# Minibinder design against cytochrome P460

The target is bacterial cytochrome P460.

Target sequence: MKRRLTLSAAVLGVTTAFAGADQVPYPQGYRNWVHVKSMVIQEGHPLFASFGGIHHIYGNAKAIAGYEAGRFEDGAVIVFDLLEAQADGHALVEGPRKVLGVMHKDARRYAATGGWGFEGFAGGDPKQRVVGENAKTACFDCHASQAGHDYVFSRKRDR

Starting binder: SIMKDMLKEVDEKAKARGYSKKDRKRMKMNAMMTFQSLYIKELFKNKGKNLTEEEQEEAKEKAVKMTLEKFDKENQ

Backbone model:
């Protein structure tokens, strides 16, 4: 077995690569997942500066089971799809996408951030990651307030 | 952390101004969200590039300052 010799020659800091190197996957096909809820964030809301607009929460099957159970298993993915809100007469319609936010449950891989990997794709572009290694400060420090709900702010609909 | 220190300052200011425990909890949640939103706005400016340690500190300091200014303006 030569894997250890070839891989060890590459990096002495293996534990660091192990702990922090994994990228949160782009949620391919999320538009076909279950729609959990939506919200319009308007001027005056504390999140308006980055999250003003119309957003939709989607969840894969494991995420939906997690909303029901109050705890999310590995492989649960929650998507925060944020679009600009544009007035069209007496309607608000969706404008361009601002960011596609992703929470991906993997308790071992993302242990430092409550078992969740956090990422944002600017404009929904899979090549434009905006969180990267800033997940703790940009995302988790706020989500830590929801430790009693497995770090998730959103809830299933009652109706 | 810089956010934890900021939230402590929010709580101390709100307590000194006579706000209830329930109001202080709400104010801290609002300040936390405001900080997050302002810091993420700086990340968008970099189009997914990682900030240097200096840039991260500057962005955090700016977000704290703006959050505390907003808190003071809204919660006399």
């Amino acid at each position: 077995m030569k894997r250890r010799l070839t891989l060890s020659a590459a990096v002495l800091g293996v534990t660091t690569a192990f702990a922090g190197a994994d990228q949160v996957p782009y949620p391919q096909g999320y538009r076909n997942w279950v729609h959990v809820k939506s919200m319009v964030i308007q001027e005056g809301h504390p999140l308006f500066a980055s999250f003003g607009g119309i957003h939709h929460i989607y969840g894969n099957a494991k995420a939906i089971a997690g909303y029901e159970a109050g705890r999310f298993e590995d492989g649960a993915v929650i998507v925060f799809d944020l679009l600009e809100a544009q007035a069209d007469g007496h309607a608000l319609v969706e404008g361009p996408r601002k960011v596609l936010g992703v929470m991906h449950k993997d308790a071992r891989r993302y242990a430092a951030t409550g078992g969740w990997g956090f990422e944002g794709f600017a404009g929904g572009d899979p090549k434009q990651r905006v969180v990267g290694e800033n997940a703790k400060t940009a995302c988790f420090d706020c989500h830590a307030s929801q430790a009693g709900h497995d770090y998730v702010f959103s809830r299933k609909r009652d109706r | 952390s810089i956010m934890k220190d900021m939230l402590k300052e929010v709580d101390e200011k709100a307590k000194a101004r006579g706000y209830s425990k329930k109001d202080r909890k709400r104010m801290k949640m609002n300040a936390m969200m405001t900080f997050q939103s302002l810091y993420i706005k700086e990340l968008f400016k970099n189009k997914g590039k990682n900030l240097t340690e200096e840039e991260q500190e500057e962005a955090k300091e700016k977000a704290v300052k703006m959050t505390l200014e907003k808190f003071d303006k809204e919660n006399q």

All structures and mutation effects here are computed, not measured.

## Candidate 1

What does p.Leu38Ile do in the binder's second helix?

Result: Predicted affinity is lower. Both side chains only graze target Ala49, so the contacts leave the loss unexplained. Isoleucine's branch near the backbone may suit the helix less well.

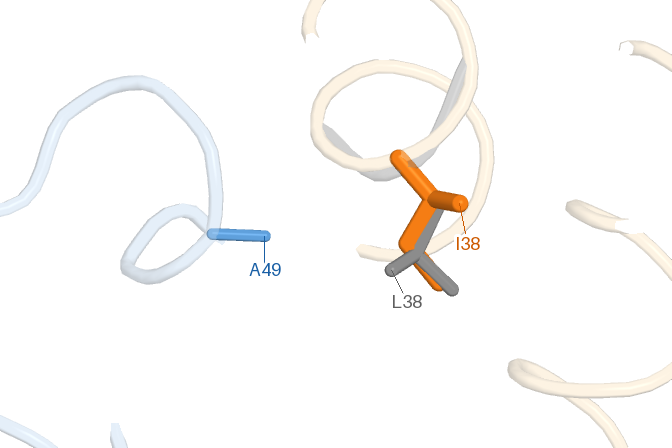
Binder p.Leu38Ile beside target Ala49, with the old side chain gray, the new one orange and target residues blue. Throughout, dashed lines are the polar contacts of just the one model drawn; the text follows the consensus of the predictions, so the two can differ.

## Candidate 2

How do p.Phe35Gly and p.Lys41Glu fare together in helix 2?

Result: Predicted binding is reduced. Glycine gives up Phe35's packing against target Thr137, and Glu41 loses the backbone hydrogen bond to target Ser50. Binder Tyr39 also switches its hydrogen bond from target Asn134 to Thr137. Either mutation could be responsible.

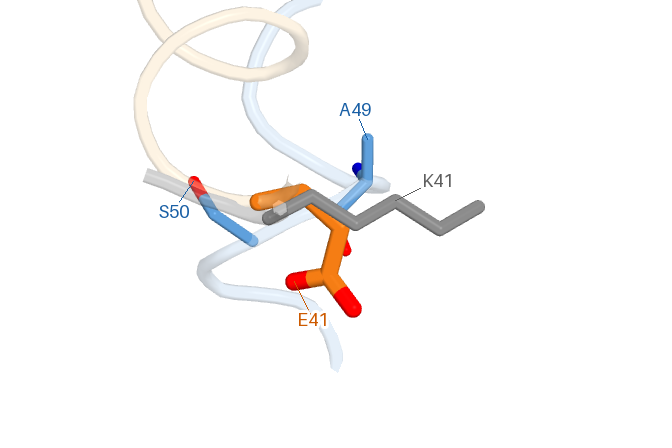
Binder p.Lys41Glu with target Ala49 and Ser50.

## Candidate 3

What follows from p.Lys60Met in helix 3?

Result: There is a predicted loss. Methionine rests against target Thr137 just as lysine does. The missing positive charge may matter, though no contact shows why.

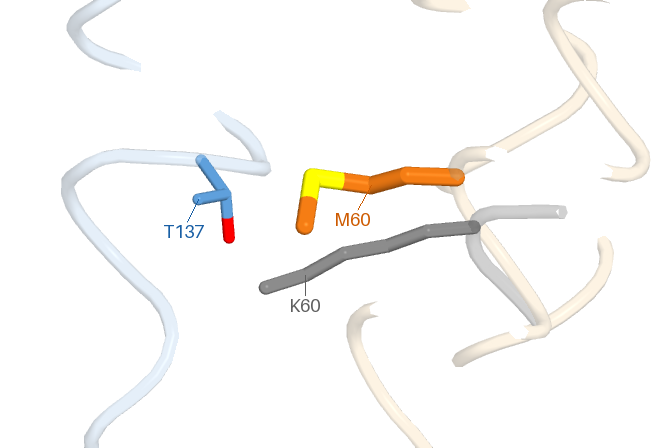
Binder p.Lys60Met with target Thr137.

## Candidate 4

What happens with p.Ser37Tyr and p.Tyr39Thr in helix 2?

Result: Predicted affinity is far lower, and the binder cannot be placed reliably. In the template, Ser37 hydrogen-bonds to the target backbone at Leu47, Ala49 and Ser50, while Tyr39 bonds to Asn134 and covers Thr137 and Ala138. Tyrosine may be too bulky for the first site, or threonine too short for the second.

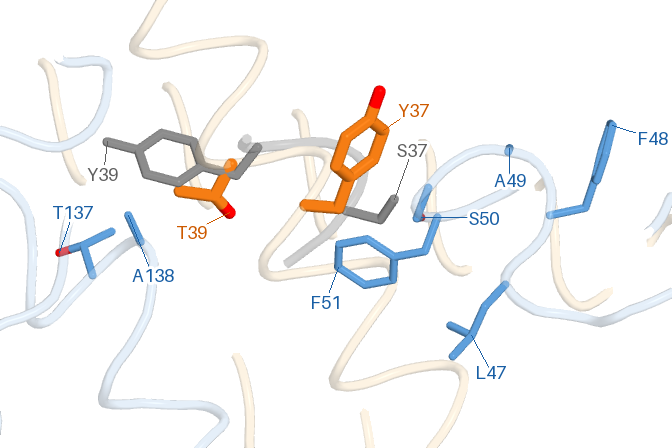
Binder p.Ser37Tyr and p.Tyr39Thr with target Leu47 to Phe51, Thr137 and Ala138.

## Candidate 5

How does the pairing of p.Tyr39Phe and p.Lys41Leu compare?

Result: Predicted binding is improved, and this candidate becomes the template. Lacking the hydroxyl, Phe39 packs against target Asn134 instead of hydrogen-bonding to it, and stays on Thr137 and Ala138. Leu41 keeps the backbone bond to target Ser50, and binder Gln56 gains a hydrogen bond to target Glu133. Less polar side chains may suit these sites, but neither mutation can be credited alone.

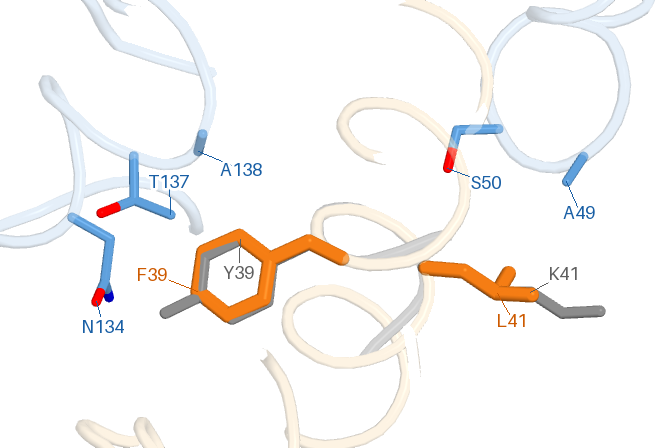
Binder p.Tyr39Phe and p.Lys41Leu with target Ala49, Ser50, Asn134, Thr137 and Ala138.

## Candidate 6

What comes of p.Met32Ile with p.Leu41Phe, both in helix 2?

Result: The predicted loss is large. Yet Ile32 still lies against target Cys142, and Phe41 retains the backbone bond to target Ser50. The contacts reveal neither the cause nor which mutation carries it.

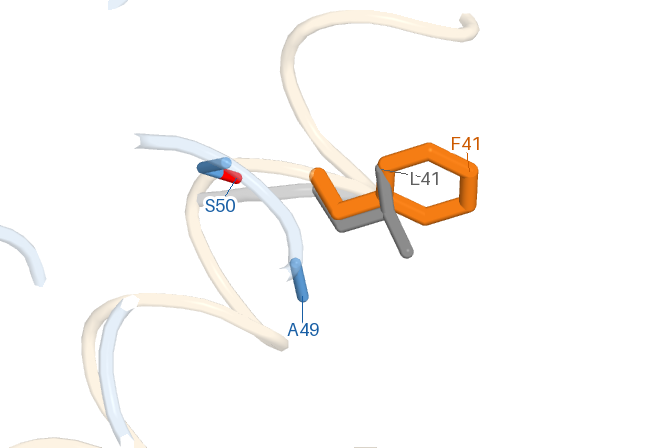
Binder p.Leu41Phe with target Ala49 and Ser50.

## Candidate 7

What is the effect of p.Ser37Asn plus p.Phe44Asn?

Result: Predicted binding is greatly reduced, with no dependable docked arrangement. Asparagine removes the ring that Phe44 sets against the nonpolar target residues Val99 and Val130. At position 37, it may be too large to reproduce serine's bonds to the target backbone. Either change could account for the loss.

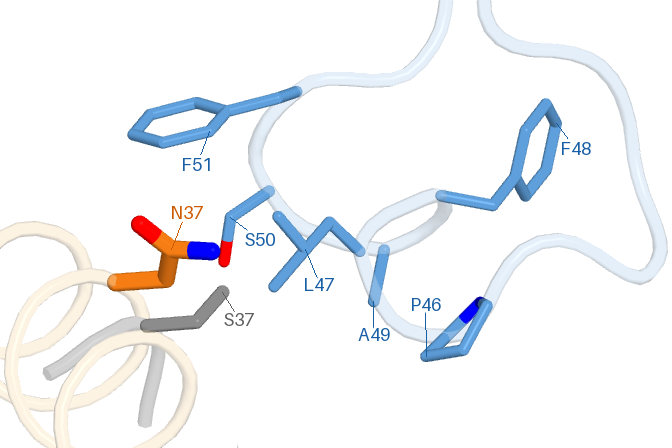
Binder p.Ser37Asn with target Pro46 to Phe51.

## Candidate 8

Does p.Gln36Ser, in the middle of helix 2, change anything?

Result: Predicted affinity is higher, making this the new template. Serine keeps glutamine's hydrogen bond to the backbone of target Ala138 while giving up the packing on Cys142. A shorter side chain plausibly makes that bond with less crowding and less loss of flexibility.

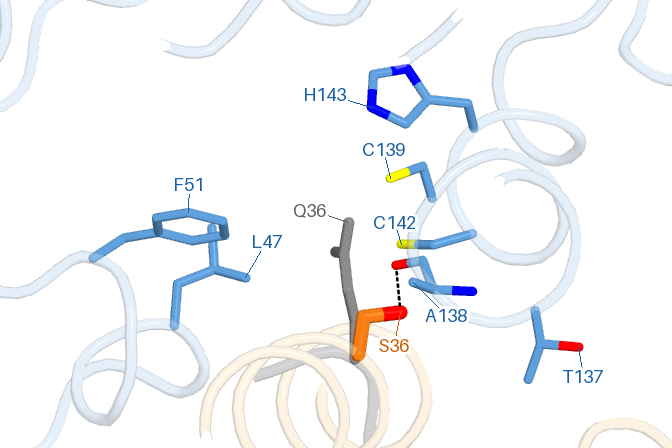
Binder p.Gln36Ser with nearby target residues, including Ala138 and Cys142.

## Candidate 9

How does p.Asn30Thr fare, earlier in the same helix?

Result: Predicted binding is essentially unchanged, and the template stays. Threonine packs against target Pro46, which asparagine only brushes in the template. This extra contact appears to be worth little.

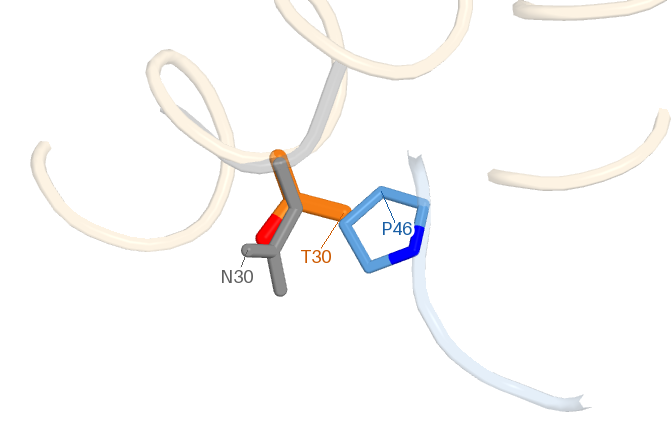
Binder p.Asn30Thr with target Pro46.

## Candidate 10

What does p.Met33Ala do, a turn further along?

Result: It brings a predicted loss. Methionine spans target Pro46 and Leu47, whereas alanine reaches only Leu47. Binder Met29 picks up contact with target Ser145, but this apparently cannot replace the longer side chain's cover of the nonpolar loop.

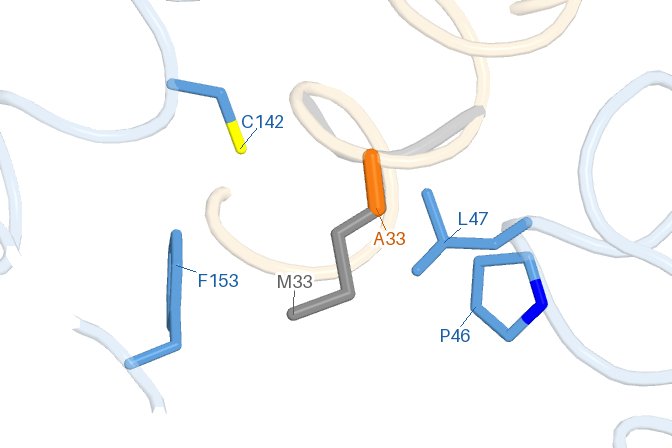
Binder p.Met33Ala with target Pro46, Leu47, Cys142 and Phe153.

## Candidate 11

What results from combining p.Thr34Ser and p.Ile40Phe in helix 2?

Result: Predicted affinity is about the same, so neither is kept. Ser34 hydrogen-bonds to the backbone of target Pro46, which threonine scarcely meets. Phe40 stays on target Ser50 and Phe51, trading Ala138 for Val99, Val130 and Val131. However, binder Ser36 and Ser37 lose their bonds to target Ala138 and Ala49, respectively, so gains and losses may cancel.

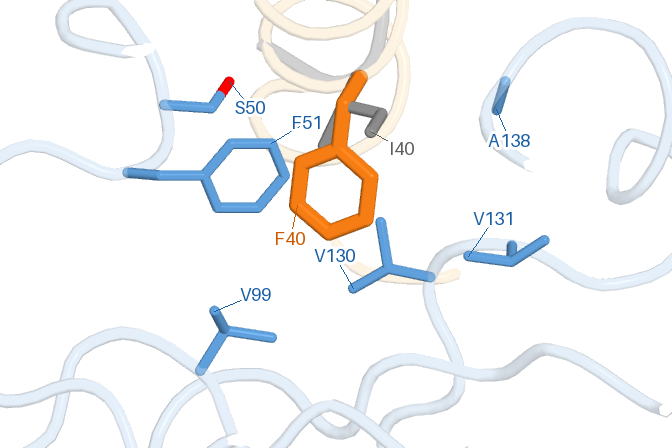
Binder p.Ile40Phe with target Ser50, Phe51, Val99, Val130, Val131 and Ala138.

## Candidate 12

What does p.Thr34Ser do alone?

Result: Predicted binding holds about level, and the template remains. Like threonine, serine just skims target Pro46. The hydrogen bond from candidate 11 is absent, suggesting that it depends on the accompanying mutation.

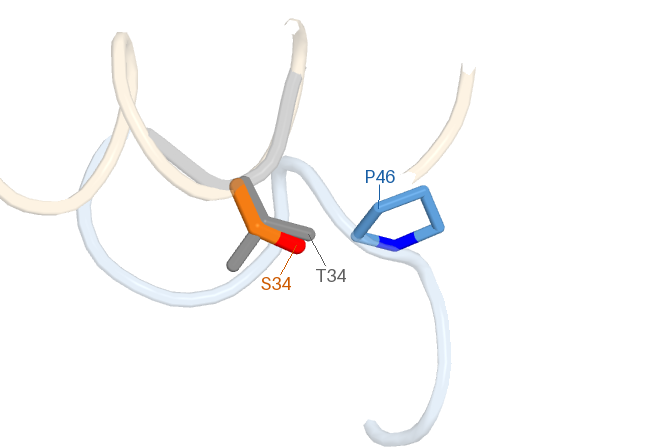
Binder p.Thr34Ser with target Pro46.

## Candidate 13

How do p.Leu38Tyr in helix 2 and p.Lys70His in helix 3 fare?

Result: Predicted affinity is lower. Tyrosine packs against target Ala49 more fully than leucine, while histidine loses lysine's faint contact with target Gly44. These small shifts do not explain the loss or assign it to either mutation.

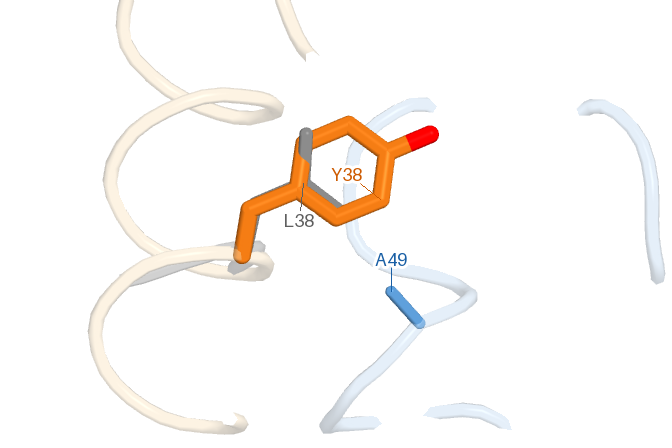
Binder p.Leu38Tyr with target Ala49.

## Candidate 14

What follows from p.Gln56Arg in helix 3?

Result: There is no clear predicted gain or loss, so Gln56 stays. Arginine replaces the hydrogen bond to target Glu133 with a salt bridge and packing, and also bonds to Asn134. The cost of shedding water and ordering a long side chain may offset these additions.

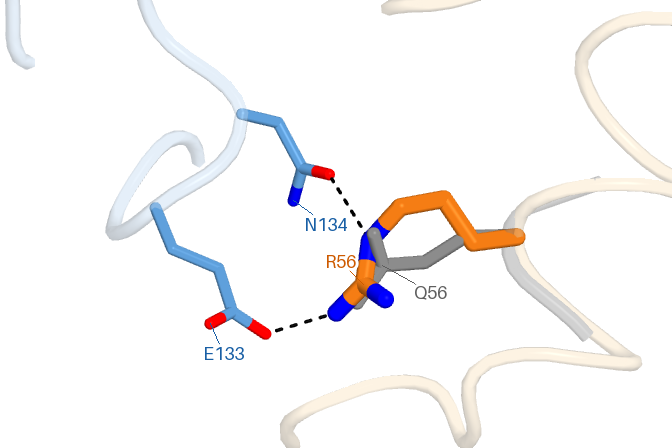
Binder p.Gln56Arg with target Glu133 and Asn134.

## Candidate 15

How does p.Leu41Ile compare with the template?

Result: Predicted binding is reduced. Isoleucine packs against target Ala49 and Ser50 but loses the backbone bond to Ser50. Binder Ser37 now bonds to Ser50 through its side chain rather than its own backbone, Ser36 releases target Ala138, and Met32 leaves target Cys142. Branching near the backbone may shift how the helix sits.

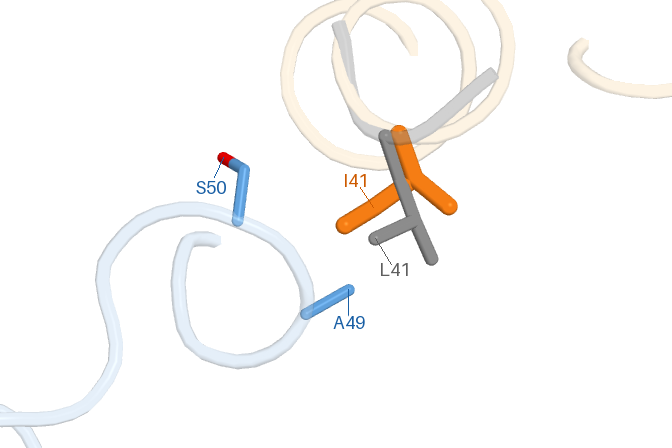
Binder p.Leu41Ile with target Ala49 and Ser50.

## Candidate 16

What does p.Ile40Phe do by itself?

Result: Predicted affinity is roughly unchanged, and the mutation is not kept. The ring again reaches target Val99, Val130 and Val131, but binder Phe44 loses Val99 and Ser36 loses its bond to target Ala138. The added bulk seems to gain contacts at its neighbors' expense.

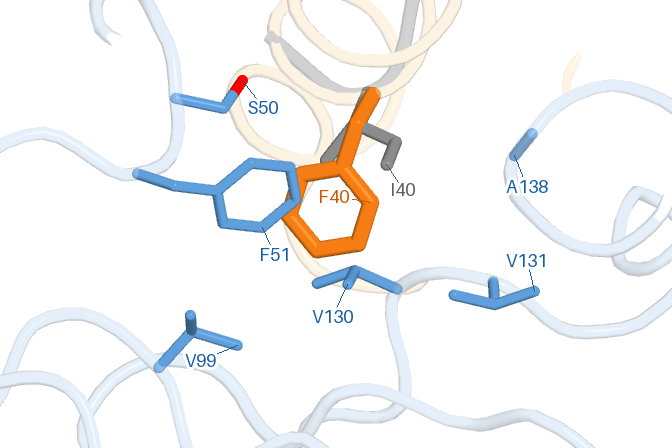
Binder p.Ile40Phe with target Ser50, Phe51, Val99, Val130, Val131 and Ala138.

## The final design and what the target wants

Candidate 8 is the best overall. It carries p.Gln36Ser, p.Tyr39Phe and p.Lys41Leu, and its predicted affinity is far higher than the starting binder's.

Final binder: SIMKDMLKEVDEKAKARGYSKKDRKRMKMNAMMTFSSLFILELFKNKGKNLTEEEQEEAKEKAVKMTLEKFDKENQ

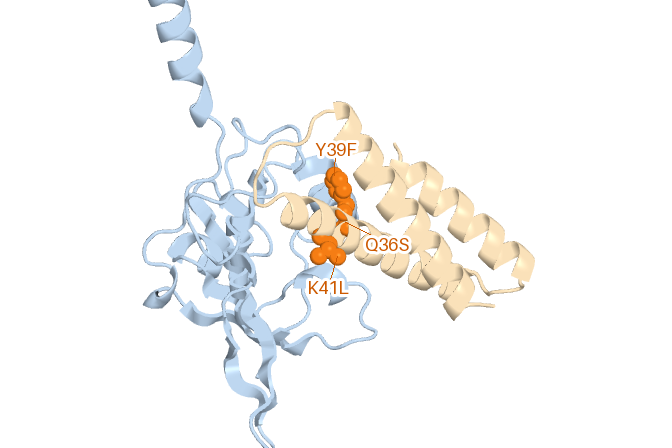
The final complex, with the target pale blue, the binder pale orange and the mutated side chains as orange spheres.

Helix 2 carries most of the interface. The predictions favor small hydrogen-bonding side chains at its center: Ser36 for the backbone of target Ala138, and Ser37 for that of Leu47, Ala49 and Ser50.

Around these they favor nonpolar packing: Met33 on target Pro46 and Leu47, Phe35 on Thr137, Phe39 on Asn134, Thr137 and Ala138, Ile40 or Phe40 on Phe51, and Phe44 near Val99 and Val130. Leu41 holds a backbone bond to target Ser50, and Lys60 is preferred to methionine beside target Thr137.

The predictions disfavor isoleucine at 38 or 41, and alanine at 33. Enlarging Ser37 or stripping the rings from 35, 39 or 44 also looks risky, though the evidence comes only from paired mutations. Extra contacts at 30, 40 and 56 bring no predicted gain, so a new contact is best judged alongside what it may cost.